# A nanobody on the strands of a PepSY-like protein

The target was a putative beta-lactamase-inhibitor-like, PepSY-like protein from Bacteroidota, possibly a single domain of it. All structures and changes in binding described here were predicted, and none was measured.

Target sequence: MKKQILYIAALGLFTFSNAQDLYPNQVPSVILNEFNSRFPNASDVEWEMKGALYNVEFETGWDRDHEVWYDPEGKIVRQKDEITAKELPEAVSQTIKTKFKGYRIDDVERISDKGETVYKVEVNSLLKDDWDLVLNDKGELLSQTPD

Starting nanobody: QVQLVESGGGLVQAGGSLRLSCAASGRPVKLLYMGWFRQAQGKEREFVATINLILDKTYYTNSVKGRFTISRDDATNTVYLQMNSLKPEDTAIYYCAARGLSSYSDATREGDYDYWGQGTQVTVSS

This is the structural model for those sequences.
């Protein structure tokens, strides 16, 4: 996945595109070795710089999208994994079932950041607004935002 | 406890620009929202802009849309508020505010924010 980051640049003069796409030979060996060892079946691999971090986007299996942030020493500091609704913790599934009756789970992402895991769950309905939900692994709803 | 440190305020002529920064520190620091409120003399503090740090969604009060941009550093809990096309009405003390991951919260509601900075003055002269 090739992105320009159009999330509104701070200067007001430009939106900054993501101009820091990297070829693999621009990625430190410690990071490449860790990535290839951990994700040997990755495809569509795209590297970029995001601030001080090395970001990699890739796919596995049946078009499961992943995004990983490495520090310069090769430690993973953030990871996003597309997962299926059946892979949600039971507590999360139950909260959605009880609080969002009539909604279907569309997309699910597991996000690990600084030792915490949260779930981004997109839910939709034919007659109501679609929602982006954030829940922790204990099923507590943390935010609900229109999609 | 989370500590919020603002910087970047000051005096600027109308039409000019300023960039505010807010760095969160404390251990461990995991936040859901981080953003900005402002208080003009004689008025109640009002919402300006915030970002959901999990969803990467941004929220703006209507009077600043198109002129202000909130952004974050992916590596840290630091947010920036780029303020362009400043107007005298933007004169206020700007407060950084943050919300943790402990319970449901509304992105724009002042009462849902747990942590507050000391504020930085922005003055826009005509």
């Amino acid at each position: 996945m090739k992105k320009q980051i159009l999330y509104i640049a701070a200067l007001g003069l430009f939106t900054f595109s993501n101009a820091q796409d990297l070829y693999p030979n621009q990625v430190p060996s410690v990071i490449l070795n860790e990535f290839n060892s951990r994700f040997p079946n990755a495809s569509d691999v795209e590297w970029e710089m995001k601030g001080a971090l090395y970001n990699v986007e890739f796919e596995t299996g049946w078009d499961r999208d992943h995004e990983v942030w490495y520090d310069p020493e090769g430690k993973i500091v953030r990871q996003k994994d597309e997962i299926t609704a059946k892979e949600l913790p039971e507590a999360v599934s139950q909260t959605i079932k009880t609080k969002f009756k009539g909604y279907r789970i569309d997309d699910v992402e597991r996000i690990s950041d600084k030792g915490e895991t949260v779930y981004k769950v997109e839910v939709n309905s034919l007659l109501k607004d679609d929602w982006d939900l954030v829940l922790n692994d204990k099923g507590e709803l943390l935010s609900q935002t229109p999609d | 406890q989370v500590q919020l440190v603002e910087s970047g305020g000051g005096l600027v002529q109308a039409g000019g620009s300023l960039r505010l920064s807010c760095a969160a520190s404390g251990r461990p620091v995991k936040l859901l929202y981080m953003g900005w409120f402002r208080q003009a003399q004689g008025k109640e503090r009002e919402f300006v802009a915030t970002i959901n740090l999990i969803l990467d969604k941004t929220y703006y009060t209507n009077s600043v849309k198109g002129r202000f941009t909130i952004s974050r550093d992916d590596a840290t809990n630091t947010v920036y508020l780029q303020m362009n096309s400043l107007k005298p009405e933007d004169t206020a003390i700007y407060y950084c505010a943050a919300r943790g991951l402990s319970s449901y919260s509304d992105a724009t509601r002042e009462g849902d924010y747990d942590y507050w900075g000391q504020g930085t003055q922005v003055t826009v002269s005509s």

Numbering runs sequentially along each chain, not by an antibody scheme. The starting binder lay mainly across the target's strands. Its CDR2 placed Ile54 and Leu55 against the target's Val134, with Asp56 and Lys57 forming salt bridges nearby. CDR1 reached the target's Asp113, Glu116 and Leu142, while CDR3 rested along target residues Leu141 to Gln144. Each variant was made from, and compared with, the incumbent, the best design up to that point.

## 1. L55V/D56S

The binder's Leu55 lay against the target's Lys120, Asp132 and Val134, and its Asp56 formed a salt bridge with target Lys80. After L55V/D56S, predicted affinity was level with the incumbent's, and the starting design stayed. Val55 retained only Lys120, and Ser56 had no lasting partner. The pose shifted, bringing binder Pro28 against target Lys114 and adding a backbone hydrogen bond from binder Tyr104 to target Leu141, which may have offset the losses.

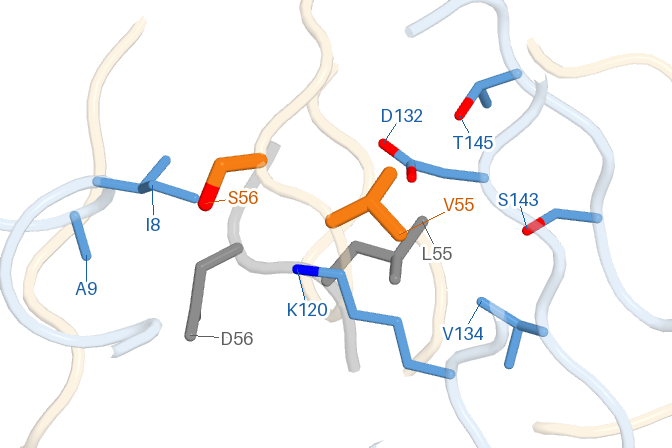
L55V/D56S near target Lys120, Asp132 and Val134, with old side chains gray, new ones orange and target residues blue. Each close-up shows one of several predicted models, with close polar atoms joined by dashes; the text follows the consensus of the predictions, so the two can differ.

## 2. L55F/L101R

Binder Leu55 covered target Lys120, Asp132 and Val134, while binder Leu101 met target Leu142. After L55F/L101R, the binder was predicted to hold on far more loosely than the incumbent. No reliable pose emerged. Added bulk at one nonpolar contact and charge at another were both plausible causes.

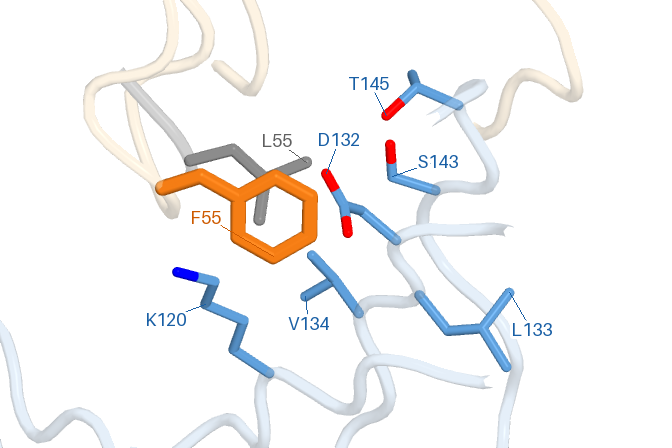
L55F beside target Lys120, Asp132 and Val134.

## 3. L32I/Y33S

The binder's Leu32 rested on target Leu142, and its Tyr33 only grazed target Ser143 and Thr145. With L32I/Y33S, predicted affinity decreased relative to the incumbent. The binder could not be placed with confidence. Isoleucine branches closer to the backbone than leucine and may have fitted less well, though its effect could not be separated from the serine's.

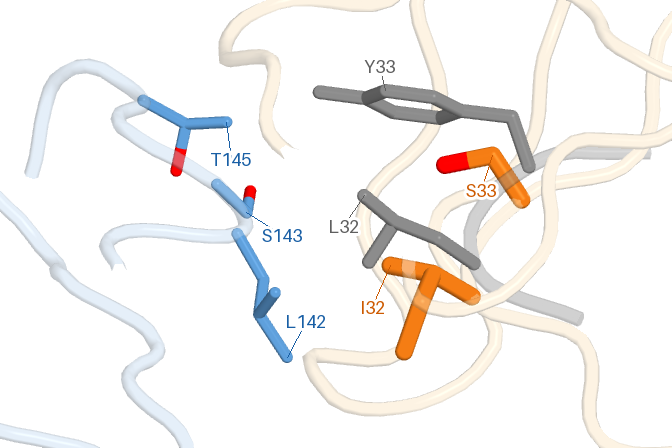
L32I/Y33S near target Leu142, Ser143 and Thr145.

## 4. Y59G/L101P/Y104H

Binder Tyr59 lay against and hydrogen-bonded to target Thr145, binder Leu101 met target Leu142, and binder Tyr104 covered target Leu141, Ser143 and Gln144. Y59G/L101P/Y104H made predicted binding weaker. The pose was uncertain. Three contacting side chains had shrunk or vanished, and proline may also have constrained CDR3.

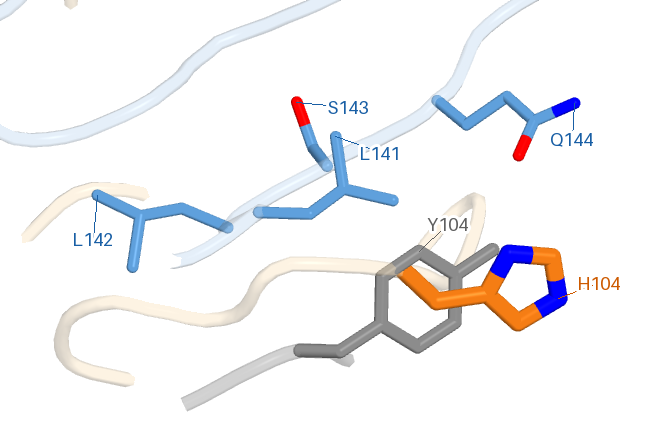
Y104H, laid onto the earlier design's pose, with target Leu141 to Gln144.

## 5. Y59E/S102R/Y104R

The binder's Tyr59 engaged target Thr145, its Ser102 brushed target Leu142, and its Tyr104 lay along target Leu141, Ser143 and Gln144. In silico, the Y59E/S102R/Y104R variant's affinity was on par with the incumbent's, so it was not kept. Glu59 had no stable contact, and both arginines merely skimmed the target. Binder Tyr33 now leaned on target Ser143, and binder Ser103 hydrogen-bonded to the backbone of target Leu141, perhaps compensating. Neither replaced tyrosine appeared indispensable.

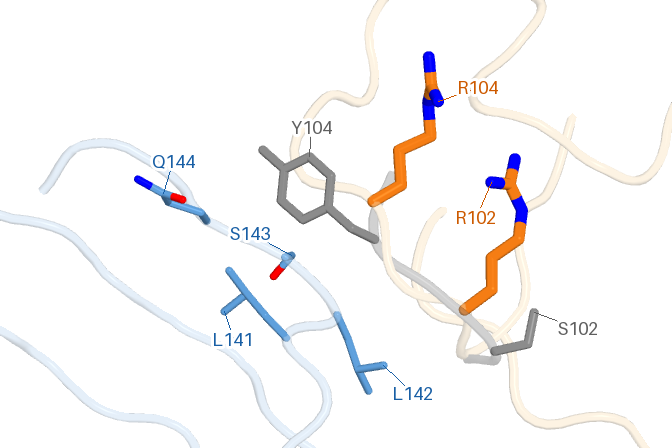
Y104R/S102R alongside target Leu141 to Gln144.

## 6. I54K/Y104F

Binder Ile54 sat on target Val118 and Val134, and binder Tyr104 on target Leu141, Ser143 and Gln144. For I54K/Y104F, the modelled interface bound far worse. No dependable pose was found. The lysine was the likelier cause, since it brought positive charge to a nonpolar patch flanked by the target's Arg78 and Lys120, whereas phenylalanine removed only a hydroxyl.

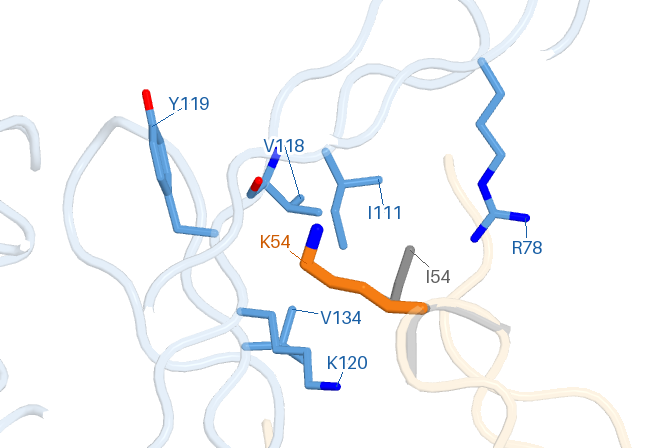
I54K, laid onto the earlier design's pose, among target Arg78, Val118, Lys120 and Val134.

## 7. Y33H/Y59R

The binder's Tyr33 lightly touched target Ser143 and Thr145, and its Tyr59 hydrogen-bonded to and rested on that threonine. After Y33H/Y59R, the binder showed a predicted loss in affinity. His33 just reached Ser143 and Arg59 found no regular partner, although binder Asp74 gained a hydrogen bond to target Trp69. Losing the Thr145 contact may have mattered, but variant 5 had absorbed the same loss.

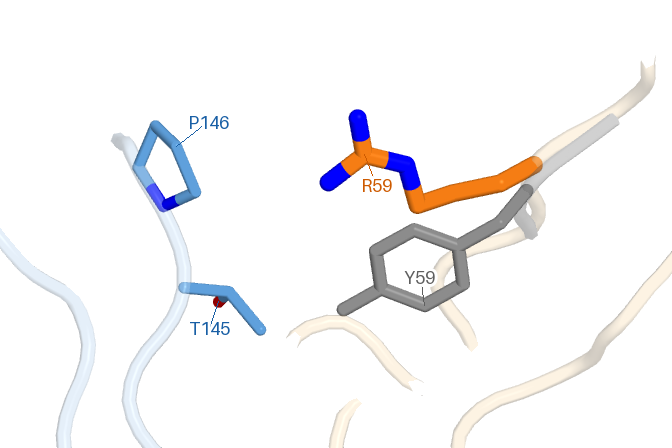
Y59R near target Thr145 and Pro146.

## 8. L53Y/L101K

Binder Leu53 made a backbone hydrogen bond to target Arg78, and binder Leu101 lay on target Leu142. After L53Y/L101K, the binder was expected to hold on more loosely than the incumbent. Its placement was unreliable. As in variant 2, a charge had replaced a leucine on nonpolar surface, probably a poor exchange, though the bulkier Tyr53 could also have contributed.

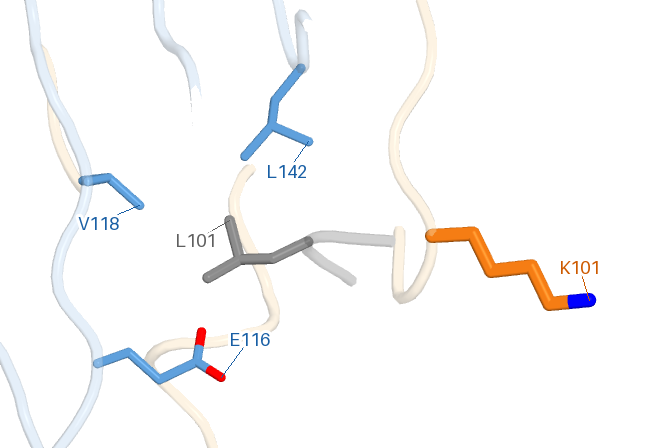
L101K, laid onto the earlier design's pose, near target Glu116, Val118 and Leu142.

## 9. L55F/Y104R

The binder's Leu55 contacted target Lys120, Asp132 and Val134, and its Tyr104 contacted target Leu141, Ser143 and Gln144. With L55F/Y104R, computed affinity fell below the incumbent's. Phe55 kept the leucine's partners and added target Leu133, while Arg104 only brushed target Leu142. The pose shifted, and despite some new CDR1 contacts, binder Ile54 left target Val118 and binder Tyr59 no longer rested on target Thr145. The larger ring may have fitted only at its neighbors' expense.

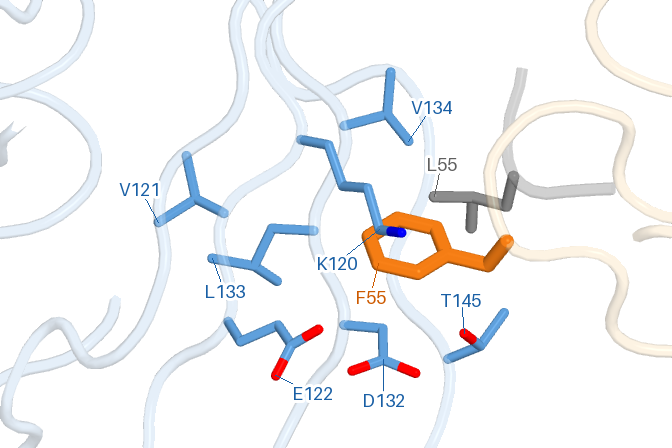
L55F with target Lys120, Asp132, Leu133 and Val134.

## 10. I54M/L55H/Y59Q

Binder Ile54 and Leu55 together covered target Val118, Lys120, Asp132 and Val134, and binder Tyr59 engaged target Thr145. I54M/L55H/Y59Q made predicted binding much weaker. No trustworthy pose resulted. A flexible methionine and a polar histidine probably matched the valine patch poorly, but no single change could be blamed.

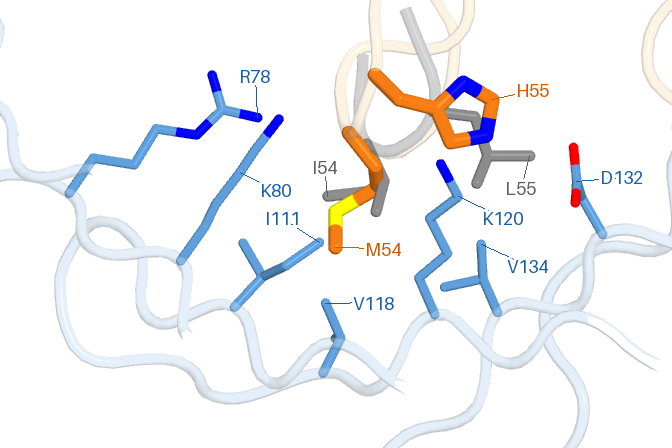
L55H/I54M, laid onto the earlier design's pose, near target Val118, Lys120, Asp132 and Val134.

## 11. V29S/K30F

The binder's Val29 grazed target Lys114, while its Lys30 lay against target Asp113 and Glu116, forming a salt bridge with the aspartate. In silico, the V29S/K30F variant's affinity improved, and it became the incumbent. Ser29 met Glu116, and Phe30 spread across target Ile111, Ser112, Asp113, Glu116 and Val118. Binder Leu101 also reached Val118, while binder Ile54 lost it. Covering nonpolar surface was probably worth more than an exposed salt bridge, though the two changes were not tested separately.

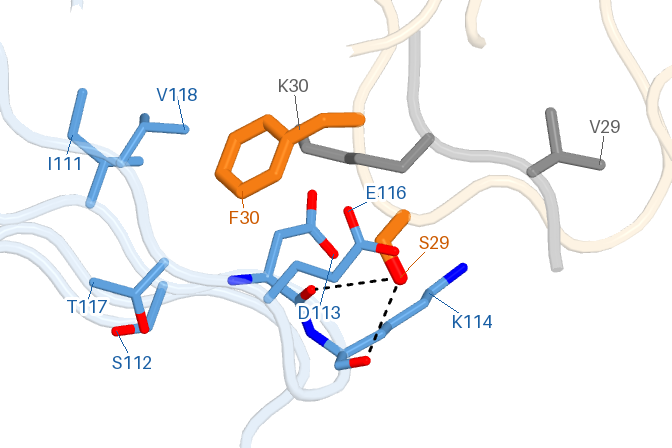
K30F/V29S with target Ile111, Asp113, Lys114, Glu116 and Val118.

## 12. F30L/K57H

Binder Phe30 spanned the patch from target Ile111 to Val118, and binder Lys57 formed a salt bridge with target Asp132 and rested on target Thr145. For F30L/K57H, the modelled interface bound about as well, and the incumbent stayed. Leu30 lost Ile111 and Ser112 but kept the other partners, adding a backbone hydrogen bond to target Glu116. His57 hydrogen-bonded to Asp132 and stayed on Thr145. Each replacement seemed to preserve enough of its predecessor's role.

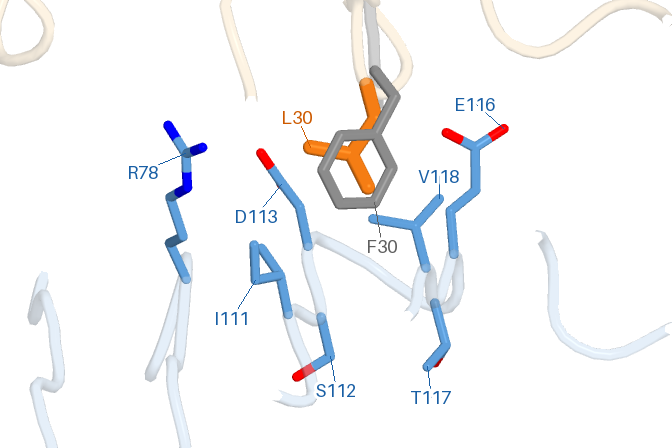
F30L beside target Ile111, Asp113, Glu116 and Val118.

## 13. L101F/S102F

The binder's Leu101 lay on target Val118 and Leu142, and its Ser102 brushed the latter. After L101F/S102F, the binder showed a large predicted loss in affinity. Phe101 kept both partners, and Phe102 made only the same glancing contact. The contacts did not explain the drop, though two adjacent rings may have strained the loop.

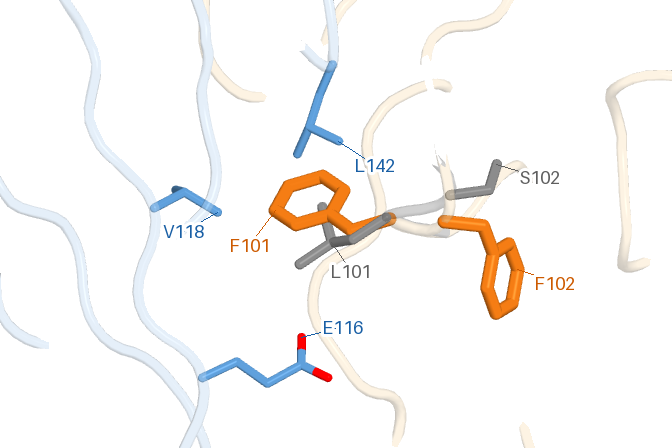
L101F/S102F near target Glu116, Val118 and Leu142.

## 14. I54V/R99K/T108Y

Binder Ile54 rested on target Val134, binder Arg99 grazed target Leu142, and binder Thr108 had no consistent contact. After I54V/R99K/T108Y, the binder was predicted to hold on more tightly, and this variant became the incumbent. Val54 reached both Val118 and Val134 of the target, while Lys99 and Tyr108 had no steady partners. In the binder's framework, Asp74 gained a salt bridge with target Arg78, though Arg72 also approached that like charge. The smaller valine may have let CDR2 settle better, but indirect effects of the CDR3 changes remained possible.

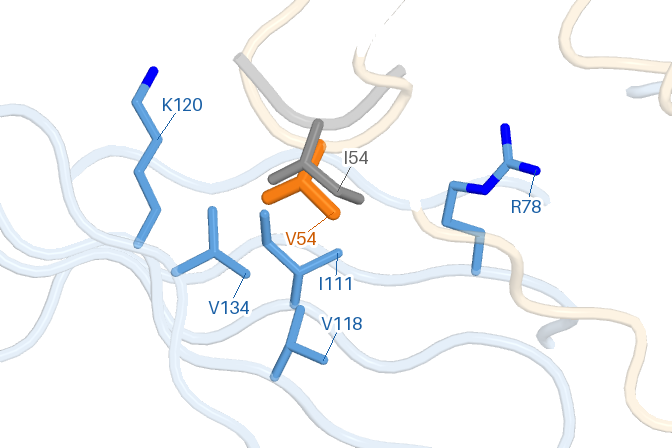
I54V with target Arg78, Val118 and Val134.

## 15. S103R/S105W

The binder's Ser103 skimmed target Leu141 and Leu142, and its Ser105 formed a backbone-to-backbone hydrogen bond with Leu142. With S103R/S105W, predicted affinity decreased relative to the incumbent. Arg103 only grazed Leu142, and Trp105 made no lasting contact, so the backbone bond was gone. Binder Val54 also lost target Val118, and the salt bridge to target Arg78 disappeared. Together, the two large side chains may have displaced CDR3.

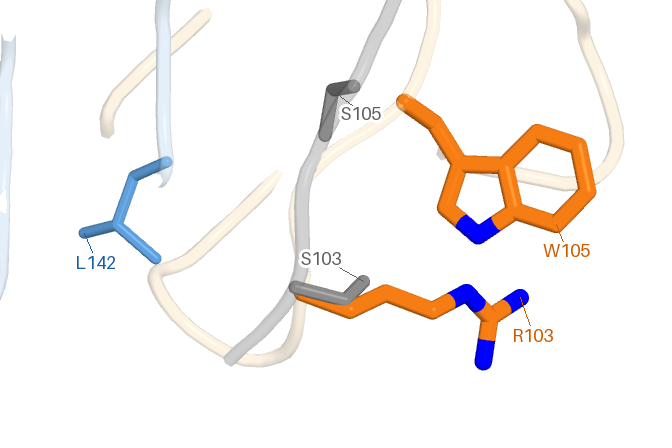
S103R/S105W near target Leu142.

## 16. V54D/K57F

Binder Val54 covered target Val118 and Val134, while binder Lys57 engaged target Asp132, Thr145 and the backbone of Pro146. V54D/K57F made predicted binding far weaker. The pose could not be established. As in variant 6, charge on the valine patch was a likely penalty, here compounded by a phenylalanine unable to pair with Asp132.

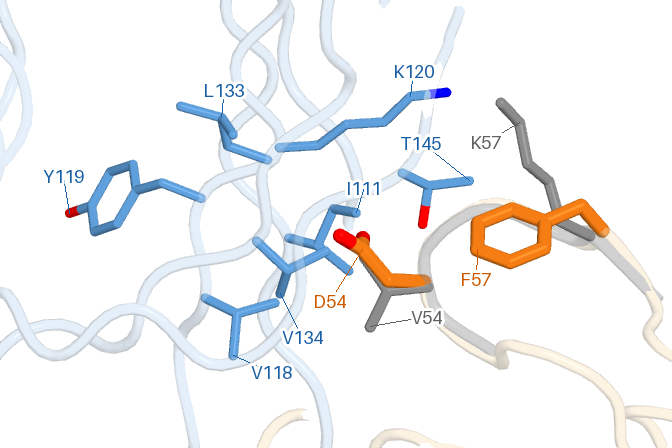
K57F/V54D, laid onto the earlier design's pose, near target Val118, Val134 and Thr145.

## 17. F30Y/V54P/S105I

The binder's Phe30 lay on target Ile111, Asp113, Glu116 and Val118, its Val54 on target Val118 and Val134, and its Ser105 shared a backbone bond with target Leu142. In silico, the F30Y/V54P/S105I variant's affinity declined sharply. Tyr30 lost Ile111, Pro54 lost Val118, and Ile105 lost the backbone bond. Contact had thinned in all three CDRs, so the cost may have been cumulative.

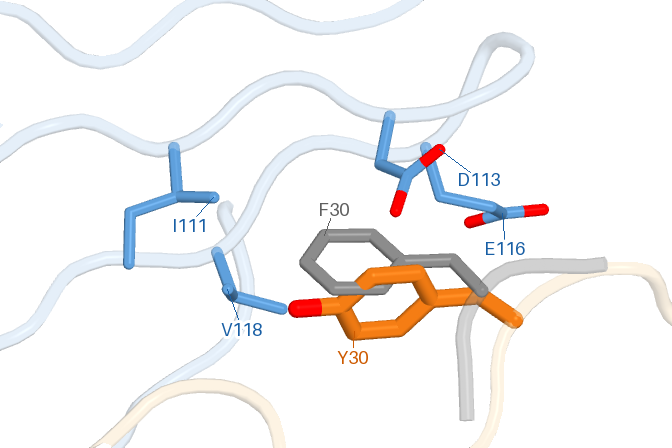
F30Y beside target Ile111, Asp113, Glu116 and Val118.

## 18. Y33A/S105W

Binder Tyr33 lightly touched target Ser143, and binder Ser105 held its backbone bond to target Leu142. For Y33A/S105W, the modelled interface bound better, and the variant replaced the incumbent. Ala33 made no regular contact, but Trp105 kept the backbone bond and settled on Ser143, although the salt bridge to target Arg78 was lost. The same tryptophan had found no partner in variant 15. Removing Tyr33 may have made room for it, or Arg103 may have been the earlier obstacle.

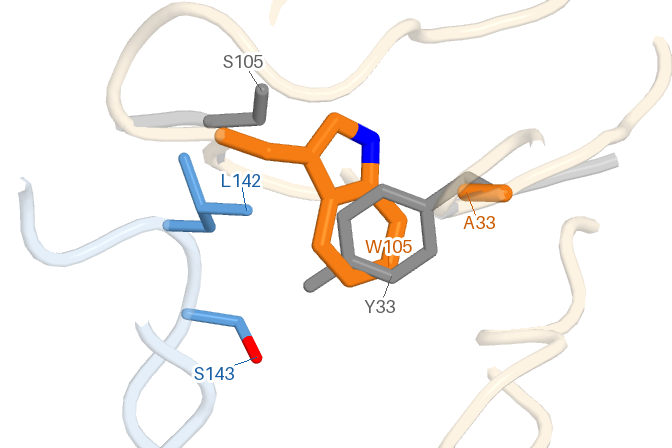
S105W/Y33A with target Leu142 and Ser143.

## The resulting design

The best design overall was variant 18, carrying V29S/K30F/Y33A/I54V/R99K/S105W/T108Y. It was predicted to bind far better than the start, with a confidently modelled interface.

Final nanobody: QVQLVESGGGLVQAGGSLRLSCAASGRPSFLLAMGWFRQAQGKEREFVATINLVLDKTYYTNSVKGRFTISRDDATNTVYLQMNSLKPEDTAIYYCAAKGLSSYWDAYREGDYDYWGQGTQVTVSS

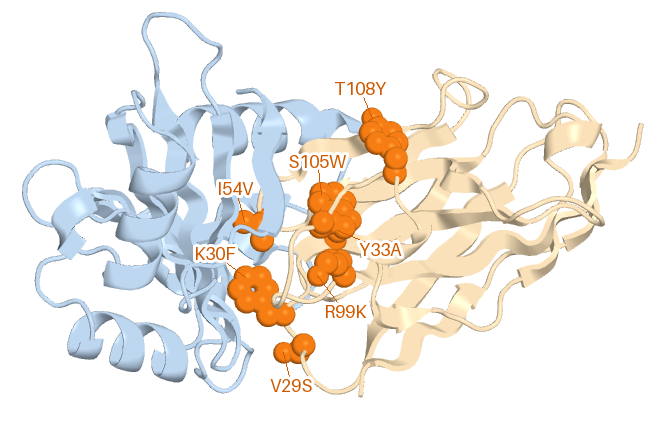
The whole final complex, with the target pale blue, the binder pale orange and side chains that differ from the start as orange spheres.

## What the target wanted from a binder

The predictions favored nonpolar side chains of well-matched size over the target's Ile111, Val118, Val134 and Leu142. On the binder, that meant phenylalanine or leucine at position 30, a compact valine at 54, and leucine at 32, 55 and 101.

Around this core, they favored hydrogen bonds along the target's Leu142 to Thr145, supplied by the binder's Asn52, Tyr59 and the backbone of residue 105. Tryptophan at 105 appeared in a predicted gain when paired with alanine at 33. Binder Tyr104 added packing, although it and Tyr59 could be replaced together in one variant without predicted loss. Binder position 57 accepted lysine or histidine, and several salt bridges proved expendable.

The predictions disfavored variants with charge at binder positions 54 or 101, proline at either, or aromatic rings at 55 or 101. Because every variant combined changes, these preferences remained inferences about side chains in the company of their neighbors.